A nanobody against a bacterial DUF1844 protein

Our target is a bacterial protein containing a DUF1844 domain. The site is mostly helical. One stretch, from K65 to Q79, is rich in charged and polar side chains; another, from L97 to V105, is largely hydrophobic; and K82, N108 and K109 lie in loops.

Here is the target: MDAKEEVLNREKESEENSKKRESENQIPPLKMSFSLFISSLGMQALMHLGEIVNPLTNKKEQDLKQAKQTIDILEILEQKTKGNLDKDEEQMLKNLLYEVMMKYVEKNK

And here is the starting nanobody, our binder: QVQLQESGGGLVQAGGSLRLSCAASGSDFSRDAMGWYRQAPGKQREFVAISSLRPTPYAGSVKGRFTISRDNAKNTVYLQMNSLEPEDTAVYYCNVDINGDNYWGQGTQVTVSA

Backbone model:
């Protein structure tokens, strides 16, 4: 009873502190955005390429088929958003695709 | 059934040019990655260039000298090779990558003499 109540209070305090820090530092909130979405897919591709740790297993694991599938999704998104991205979004997606494609083809033997 | 046929290899002097072609059949490949790898004697096969839905990277050793292009109506990918060096001597393989499943041609020999 007391331990559960303490955990809930600490979770509430952590959330409140995070909001205060964003407001007090006048850092604009990280908006849910196309850039965030693309970054998460890029990290997924890097994980399947074995370049970063899978946070669920704590292991670097390589699955080139899933890596290619994630890269293909990013390419589809680039095509479907053509003419509809700002400069920063367009450059970020281009750079991300270049990086993950290079790693894929170097490992695809 | 996926079939790949390379052509355009041969013997050329250093500084020369060759254009490789790869005709693919058995499906519509317009949305699949197609490209070139090469294998020099005594070496592992290495990436050269790949074309997909977007212009794609080249191996560092060929950047600026080789250009990949694609004709989706003919299911054909091309590799224009300029300023050839003896180190480019290899069997060049066409590749199609369908959703992570790779298909390979038989290869075409390119030999660059000093």
């Amino acid at each position: 009873m007391d331990a559960k109540e303490e955990v809930l209070n600490r979770e509430k305090e952590s959330e409140e502190n995070s909001k205060k820090r964003e407001s007090e530092n006048q850092i604009p909130p990280l908006k849910m955005s196309f850039s965030l979405f693309i970054s998460s897919l890029g990290m997924q591709a890097l994980m399947h390429l074995g370049e970063i740790v899978n946070p669920l297993t704590n292991k670097k694991e390589q699955d080139l088929k899933q890596a290619k599938q994630t890269i293909d999704i990013l390419e589809i998104l680039e095509q479907k958003t053509k003419g509809n991205l700002d400069k920063d979004e367009e450059q970020m997606l281009k750079n991300l695709l270049y990086e993950v494609m290079m790693k894929y083809v170097e490992k695809n033997k | 059934q996926v079939q790949l046929q390379e052509s355009g290899g041969g013997l050329v002097q250093a500084g020369g040019s060759l254009r490789l072609s790869c005709a693919a059949s058995g499906s519509d490949f317009s949305r699949d990655a197609m490209g070139w790898y090469r294998q020099a004697p005594g070496k592992q096969r290495e990436f050269v260039a790949i074309s997909s839905l977007r212009p794609t990277p080249y191996a560092g050793s060929v950047k600026g000298r080789f250009t990949i292009s694609r004709d989706n109506a003919k299911n054909t990918v091309y590799l224009q090779m300029n300023s050839l060096e003896p180190e480019d001597t290899a069997v060049y393989y066409c590749n199609v990558d369908i959703n992570g499943d790779n298909y390979w041609g038989q290869g075409t020999q390119v030999t660059v003499s000093a």

Both chains are numbered sequentially, with no antibody numbering scheme. Every structure and every effect on binding you will meet is a computational call, and none is measured. Each mutant is made from the best design so far, the incumbent, and compared with it.

We begin with G100V, in the binder's CDR3, where glycine only grazes the target's K65, K68 and Y104. This mutant is predicted to bind more loosely than the incumbent. Valine rests against the target's L64 and K65, and some contacts appear elsewhere, but binder D101 loses its salt bridge to K65, and binder N99 and Y37 each give up a contact. A branched side chain may disturb a loop that relies on glycine's flexibility.

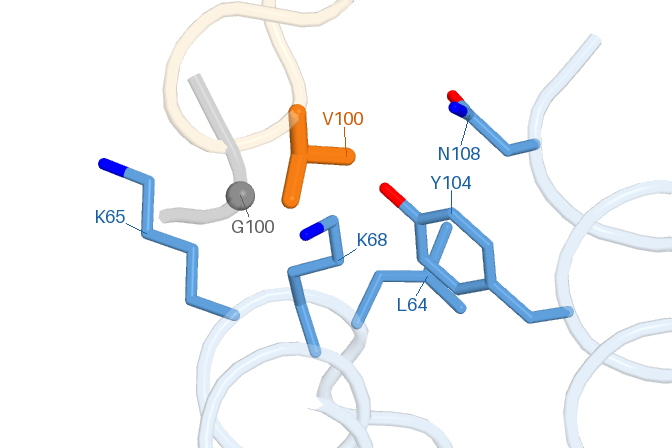
G100V beside the target's L64, K65, K68 and Y104, with the old side chain gray, the new one orange and target residues blue. Each close-up shows one of several predicted models, with close polar atoms joined by dashes; the text goes by what most predictions agree on, which may be fewer bonds.

Next door is N99L, replacing an asparagine that leans on the target's Q69. We examine binding, and the computed result is parity with the incumbent. Leucine only brushes the target's K65, K68, Q69 and D72, so asparagine's contact was probably worth little.

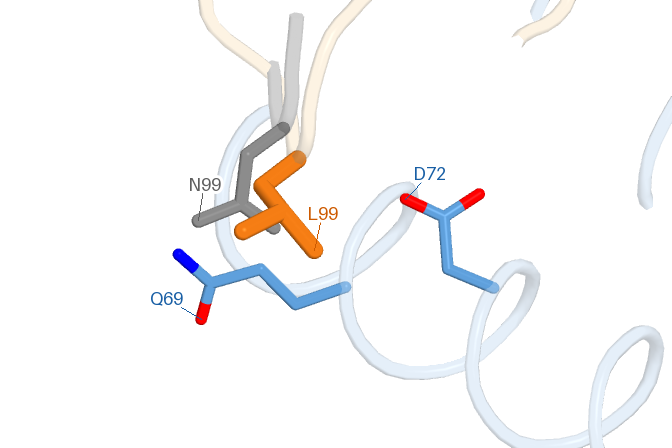
N99L with the target's Q69 and D72.

Over in CDR2, the binder's S52 makes a hydrogen bond to the target's E75. If we introduce S52G, what we expect to see is steady binding. Glycine has no lasting contact with the target, which suggests that this hydrogen bond is dispensable. We keep the serine.

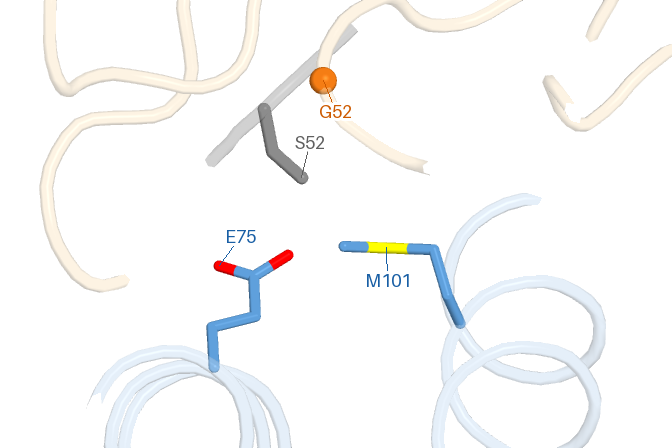
S52G with the target's E75 and M101.

Now look at G100D, which puts an acid in place of that glycine near the target's K65, K68 and Y104. The predicted call is greatly reduced binding. No reliable complex emerges, so we have no contacts to read. Nearby lysines might seem to invite an acid, but with valine also losing, I infer that the loop needs glycine's small size or backbone freedom.

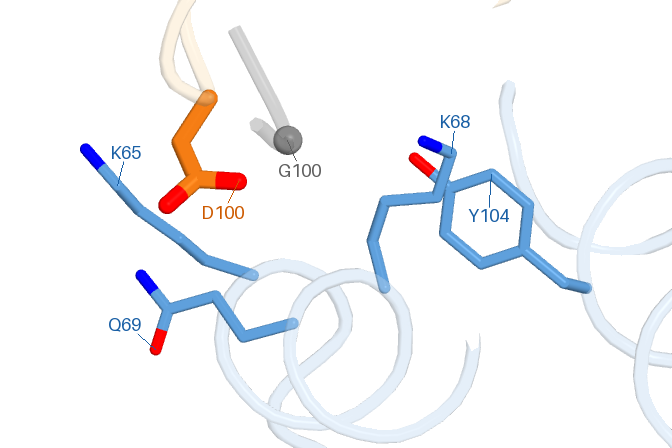
G100D laid onto the earlier design's pose, with the target's K65, K68, Q69 and Y104.

D97Y changes the CDR3 aspartate that sits against the target's K68 and Y104 and hydrogen-bonds to that tyrosine. Our model estimates that it diminishes binding severely, and cannot place the binder with confidence. The large ring may not fit, and it removes a negative charge from beside a lysine.

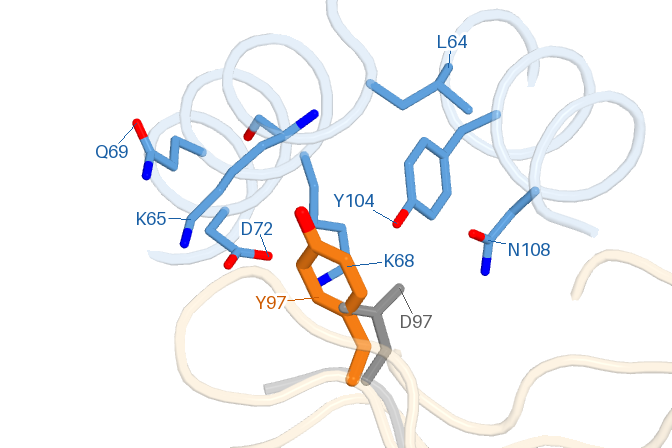
D97Y laid onto the earlier design's pose, with target residues including K68, Y104 and N108.

N102G removes the CDR3 side chain that hydrogen-bonds to the target's N108. Predicted binding strength is far lower than the incumbent's, again without a dependable pose. The asparagine may anchor this edge of the interface, or a glycine here may leave the loop too floppy.

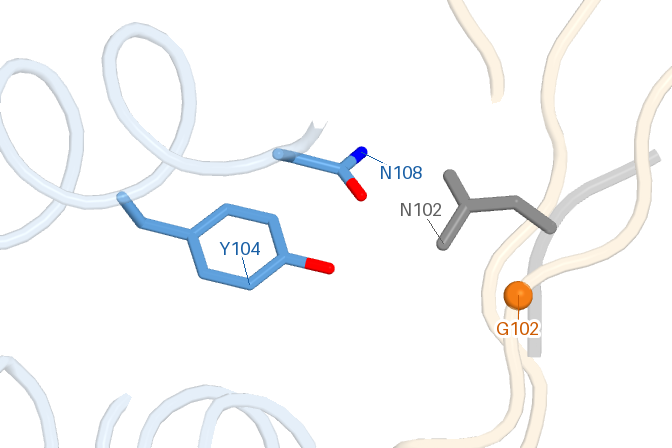
N102G with the target's Y104 and N108.

With D97P we return to the binder's aspartate against the target's K68 and Y104. The mutant is predicted to be far looser, and its docking is uncertain. Proline constrains the backbone and tyrosine adds bulk, but both discard the carboxylate, which is the simplest explanation for the pair.

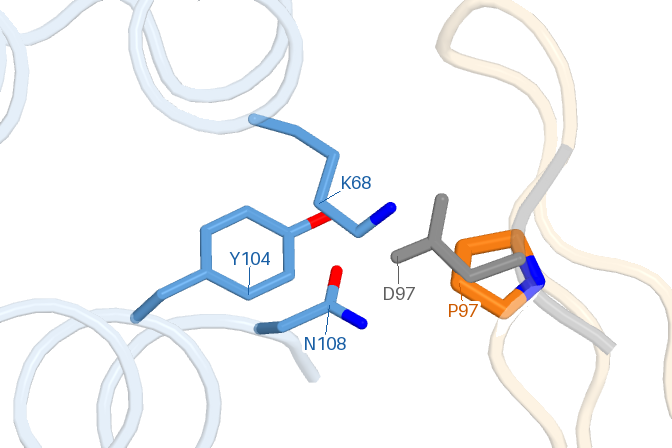
D97P laid onto the earlier design's pose, with the target's K68, Y104 and N108.

In CDR2, L53M replaces a leucine lying against the target's E75. Here the computed result is a gain over the incumbent. Methionine settles on the target's L97, Y98 and M101, and binder R54 is no longer close to the like charge of target K82. A flexible, greasy chain plausibly suits that hydrophobic patch, and the eased repulsion may help too. We carry L53M forward.

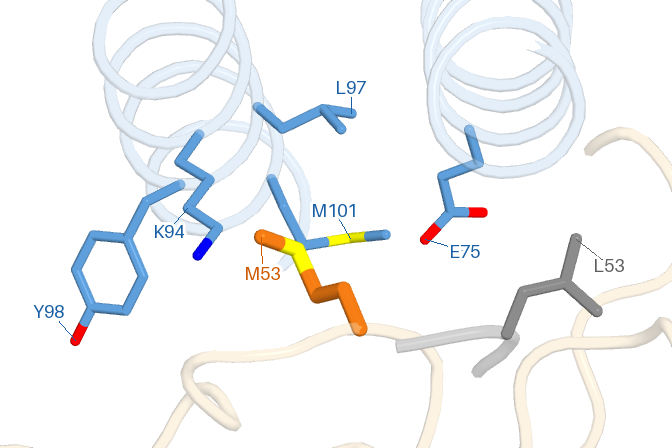
L53M, with the old binder laid onto the new pose, near the target's E75, L97, Y98 and M101.

The binder's T56, in the same loop, makes only glancing contact with the target's Y98. If we introduce T56I, we expect looser binding. Isoleucine finds no steady partner, and the incumbent's salt bridge between binder D97 and target K68 disappears. That is in another loop, so the local contacts do not explain the loss.

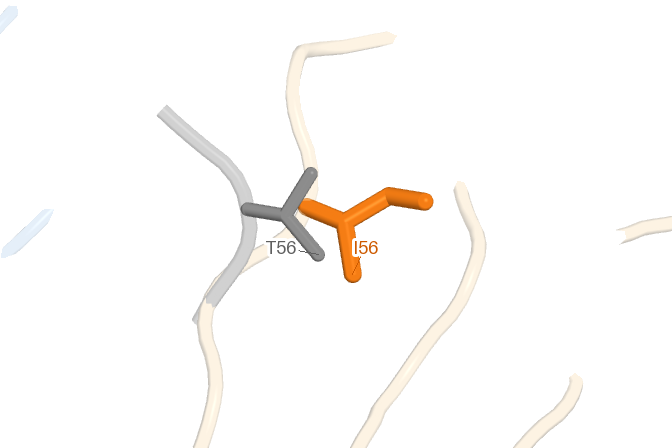
T56I, with no target residue close enough to be drawn.

Now take N99W, at the CDR3 asparagine resting on the target's Q69. The predicted call is enhanced binding. Tryptophan spreads across the target's Q69, D72 and I73, its backbone hydrogen-bonds to Q69, and binder N102 gains a hydrogen bond to target Y104. Broad packing with a polar anchor may be what leucine lacked. The incumbent now carries L53M and N99W.

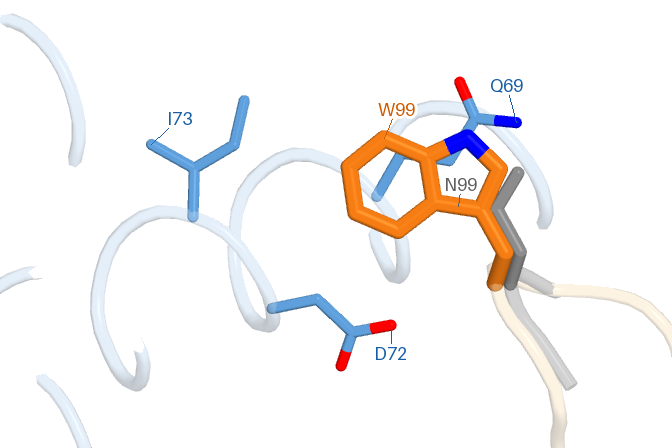
N99W with the target's Q69, D72 and I73.

W99T exchanges that ring, spanning the target's Q69, D72 and I73, for a small polar side chain. Our model estimates that binding is about unchanged. Threonine still touches Q69 and adds a hydrogen bond to D72, although the binder's Y37 no longer packs on target N108 and its N102 loses the bond to Y104. A well-placed hydroxyl apparently can stand in for much of the ring's surface. Tryptophan stays.

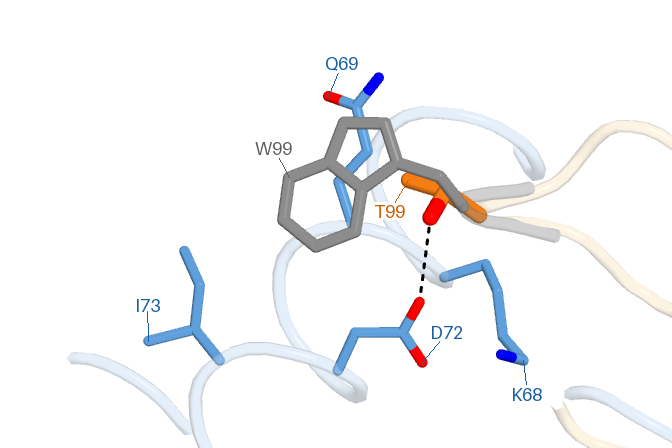
W99T with the target's K68, Q69, D72 and I73.

T56S trims the binder threonine that just skims the target's Y98. Predicted binding strength is level with the incumbent's. Serine has no persistent contact, and gains and losses elsewhere seem to cancel. Since serine is tolerated and isoleucine is not, this position may prefer something small and polar. We keep threonine.

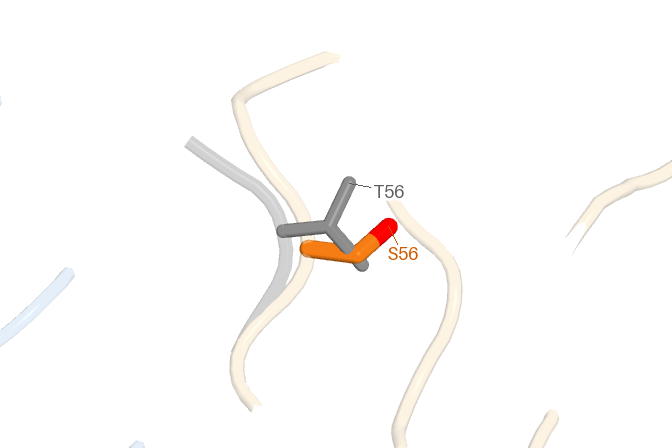
T56S, with no target residue near enough to appear.

D101L takes away the CDR3 aspartate that forms a salt bridge with the target's K65. The mutant is predicted to be on par with the incumbent. Leucine lies against K65 instead, while the binder's CDR3 gains backbone hydrogen bonds and its framework loses contacts through R45 and F47. This salt bridge looks replaceable, but with no gain the aspartate remains.

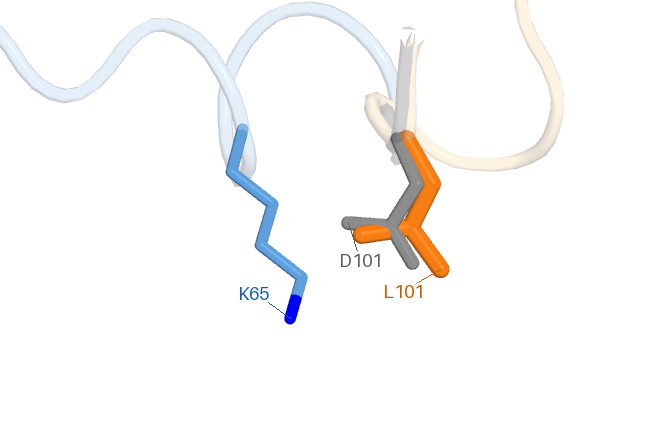
D101L with the target's K65.

For W99L we again replace the tryptophan covering the target's Q69, D72 and I73. The computed result is a loss relative to the incumbent. Leucine makes only fleeting contacts, and binder N102 loses its bond to target Y104. This agrees with what we saw earlier: leucine matched asparagine, and tryptophan beat asparagine.

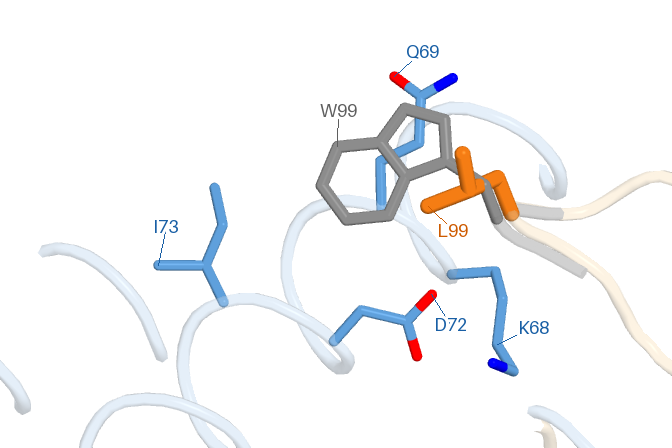
W99L with the target's K68, Q69, D72 and I73.

Back in CDR2, the binder's P55 sits on the target's Y98. If we introduce P55L, we expect tighter binding. Leucine packs against the target's L97 and M101, while binder R54 gains a backbone hydrogen bond to E75 and a contact with Q79, despite coming near K82 again. Leucine probably fills the hydrophobic patch well, and releasing proline's constraint may let the loop resettle. P55L joins the incumbent.

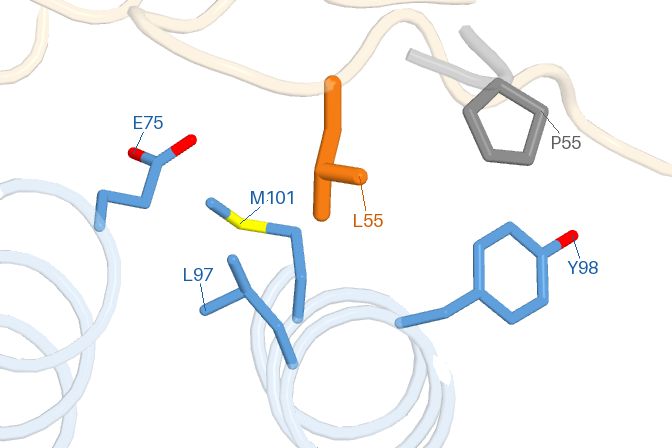
P55L, with the old binder laid onto the new pose, near the target's E75, L97, Y98 and M101.

In CDR1, A33E lengthens an alanine that scarcely reaches the target's K68. Our model estimates that it diminishes binding. Yet glutamate packs against K68 and forms a salt bridge with it, so the contacts do not account for the result. Perhaps it is costly to bury a second acid at a lysine that binder D97 already engages.

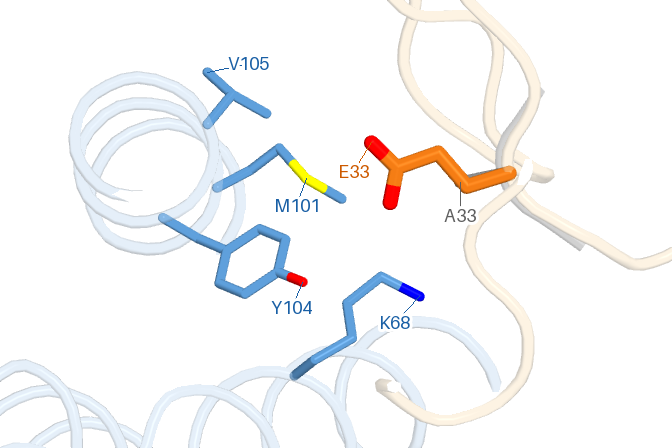
A33E with the target's K68, M101, Y104 and V105.

W99I puts a branched aliphatic chain in place of the ring on the target's Q69, D72 and I73. Predicted binding strength is lower than the incumbent's. Isoleucine retains only the packing on Q69. It is branched like threonine but has no hydroxyl for D72, which supports the idea that hydrophobicity alone is not enough here.

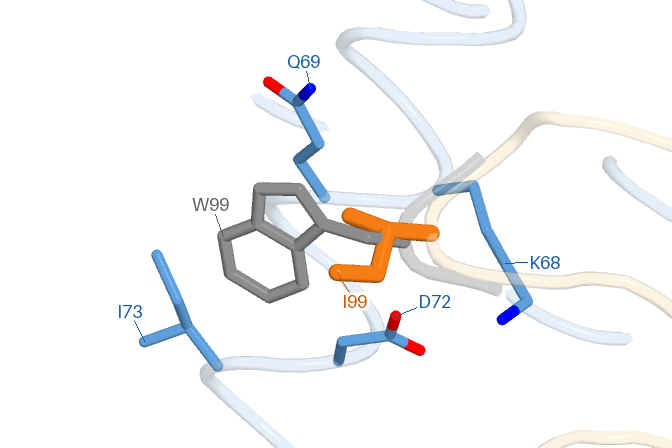
W99I with the target's K68, Q69, D72 and I73.

The best design overall therefore carries L53M, P55L and N99W. It is predicted to bind far better than the start, with a confidently modelled interface.

Here is its sequence: QVQLQESGGGLVQAGGSLRLSCAASGSDFSRDAMGWYRQAPGKQREFVAISSMRLTPYAGSVKGRFTISRDNAKNTVYLQMNSLEPEDTAVYYCNVDIWGDNYWGQGTQVTVSA

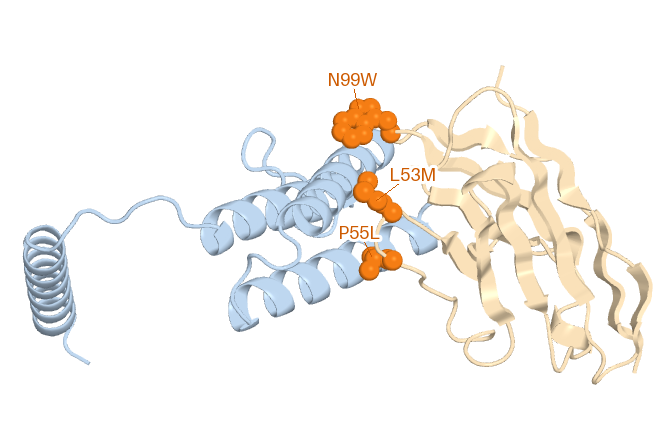
The whole final complex, with the target pale blue, the binder pale orange and the side chains that differ from the start as orange spheres.

So what does this target want? In CDR2, the predictions favor methionine at binder position 53 and leucine at 55. In the final model, L55 covers the target's L97 and M101, while M53 has moved over to E75, I76 and Q79, so a hydrophobic residue on that patch seems to matter more than which position supplies it. Binder R54 forms a salt bridge with target E78. The framework contributes too, with F47 and I50 on the target's hydrophobic helix and Y37 and R45 at N108 and K109, though none of these was varied.

In CDR3, the predictions favor keeping the binder's D97 against target K68 and Y104, its N102 bonded to Y104 and N108, and its glycine at 100. Position 99 does best with tryptophan's broad packing or threonine's hydrogen bond. The polar contacts of binder S52 and D101 appear negotiable.

They disfavor leucine or isoleucine at binder position 99, isoleucine at 56, glutamate at 33 and, most sharply, replacing D97, stripping N102 to glycine or putting an acid at 100. A salt bridge that looks inviting is no guarantee of a predicted gain.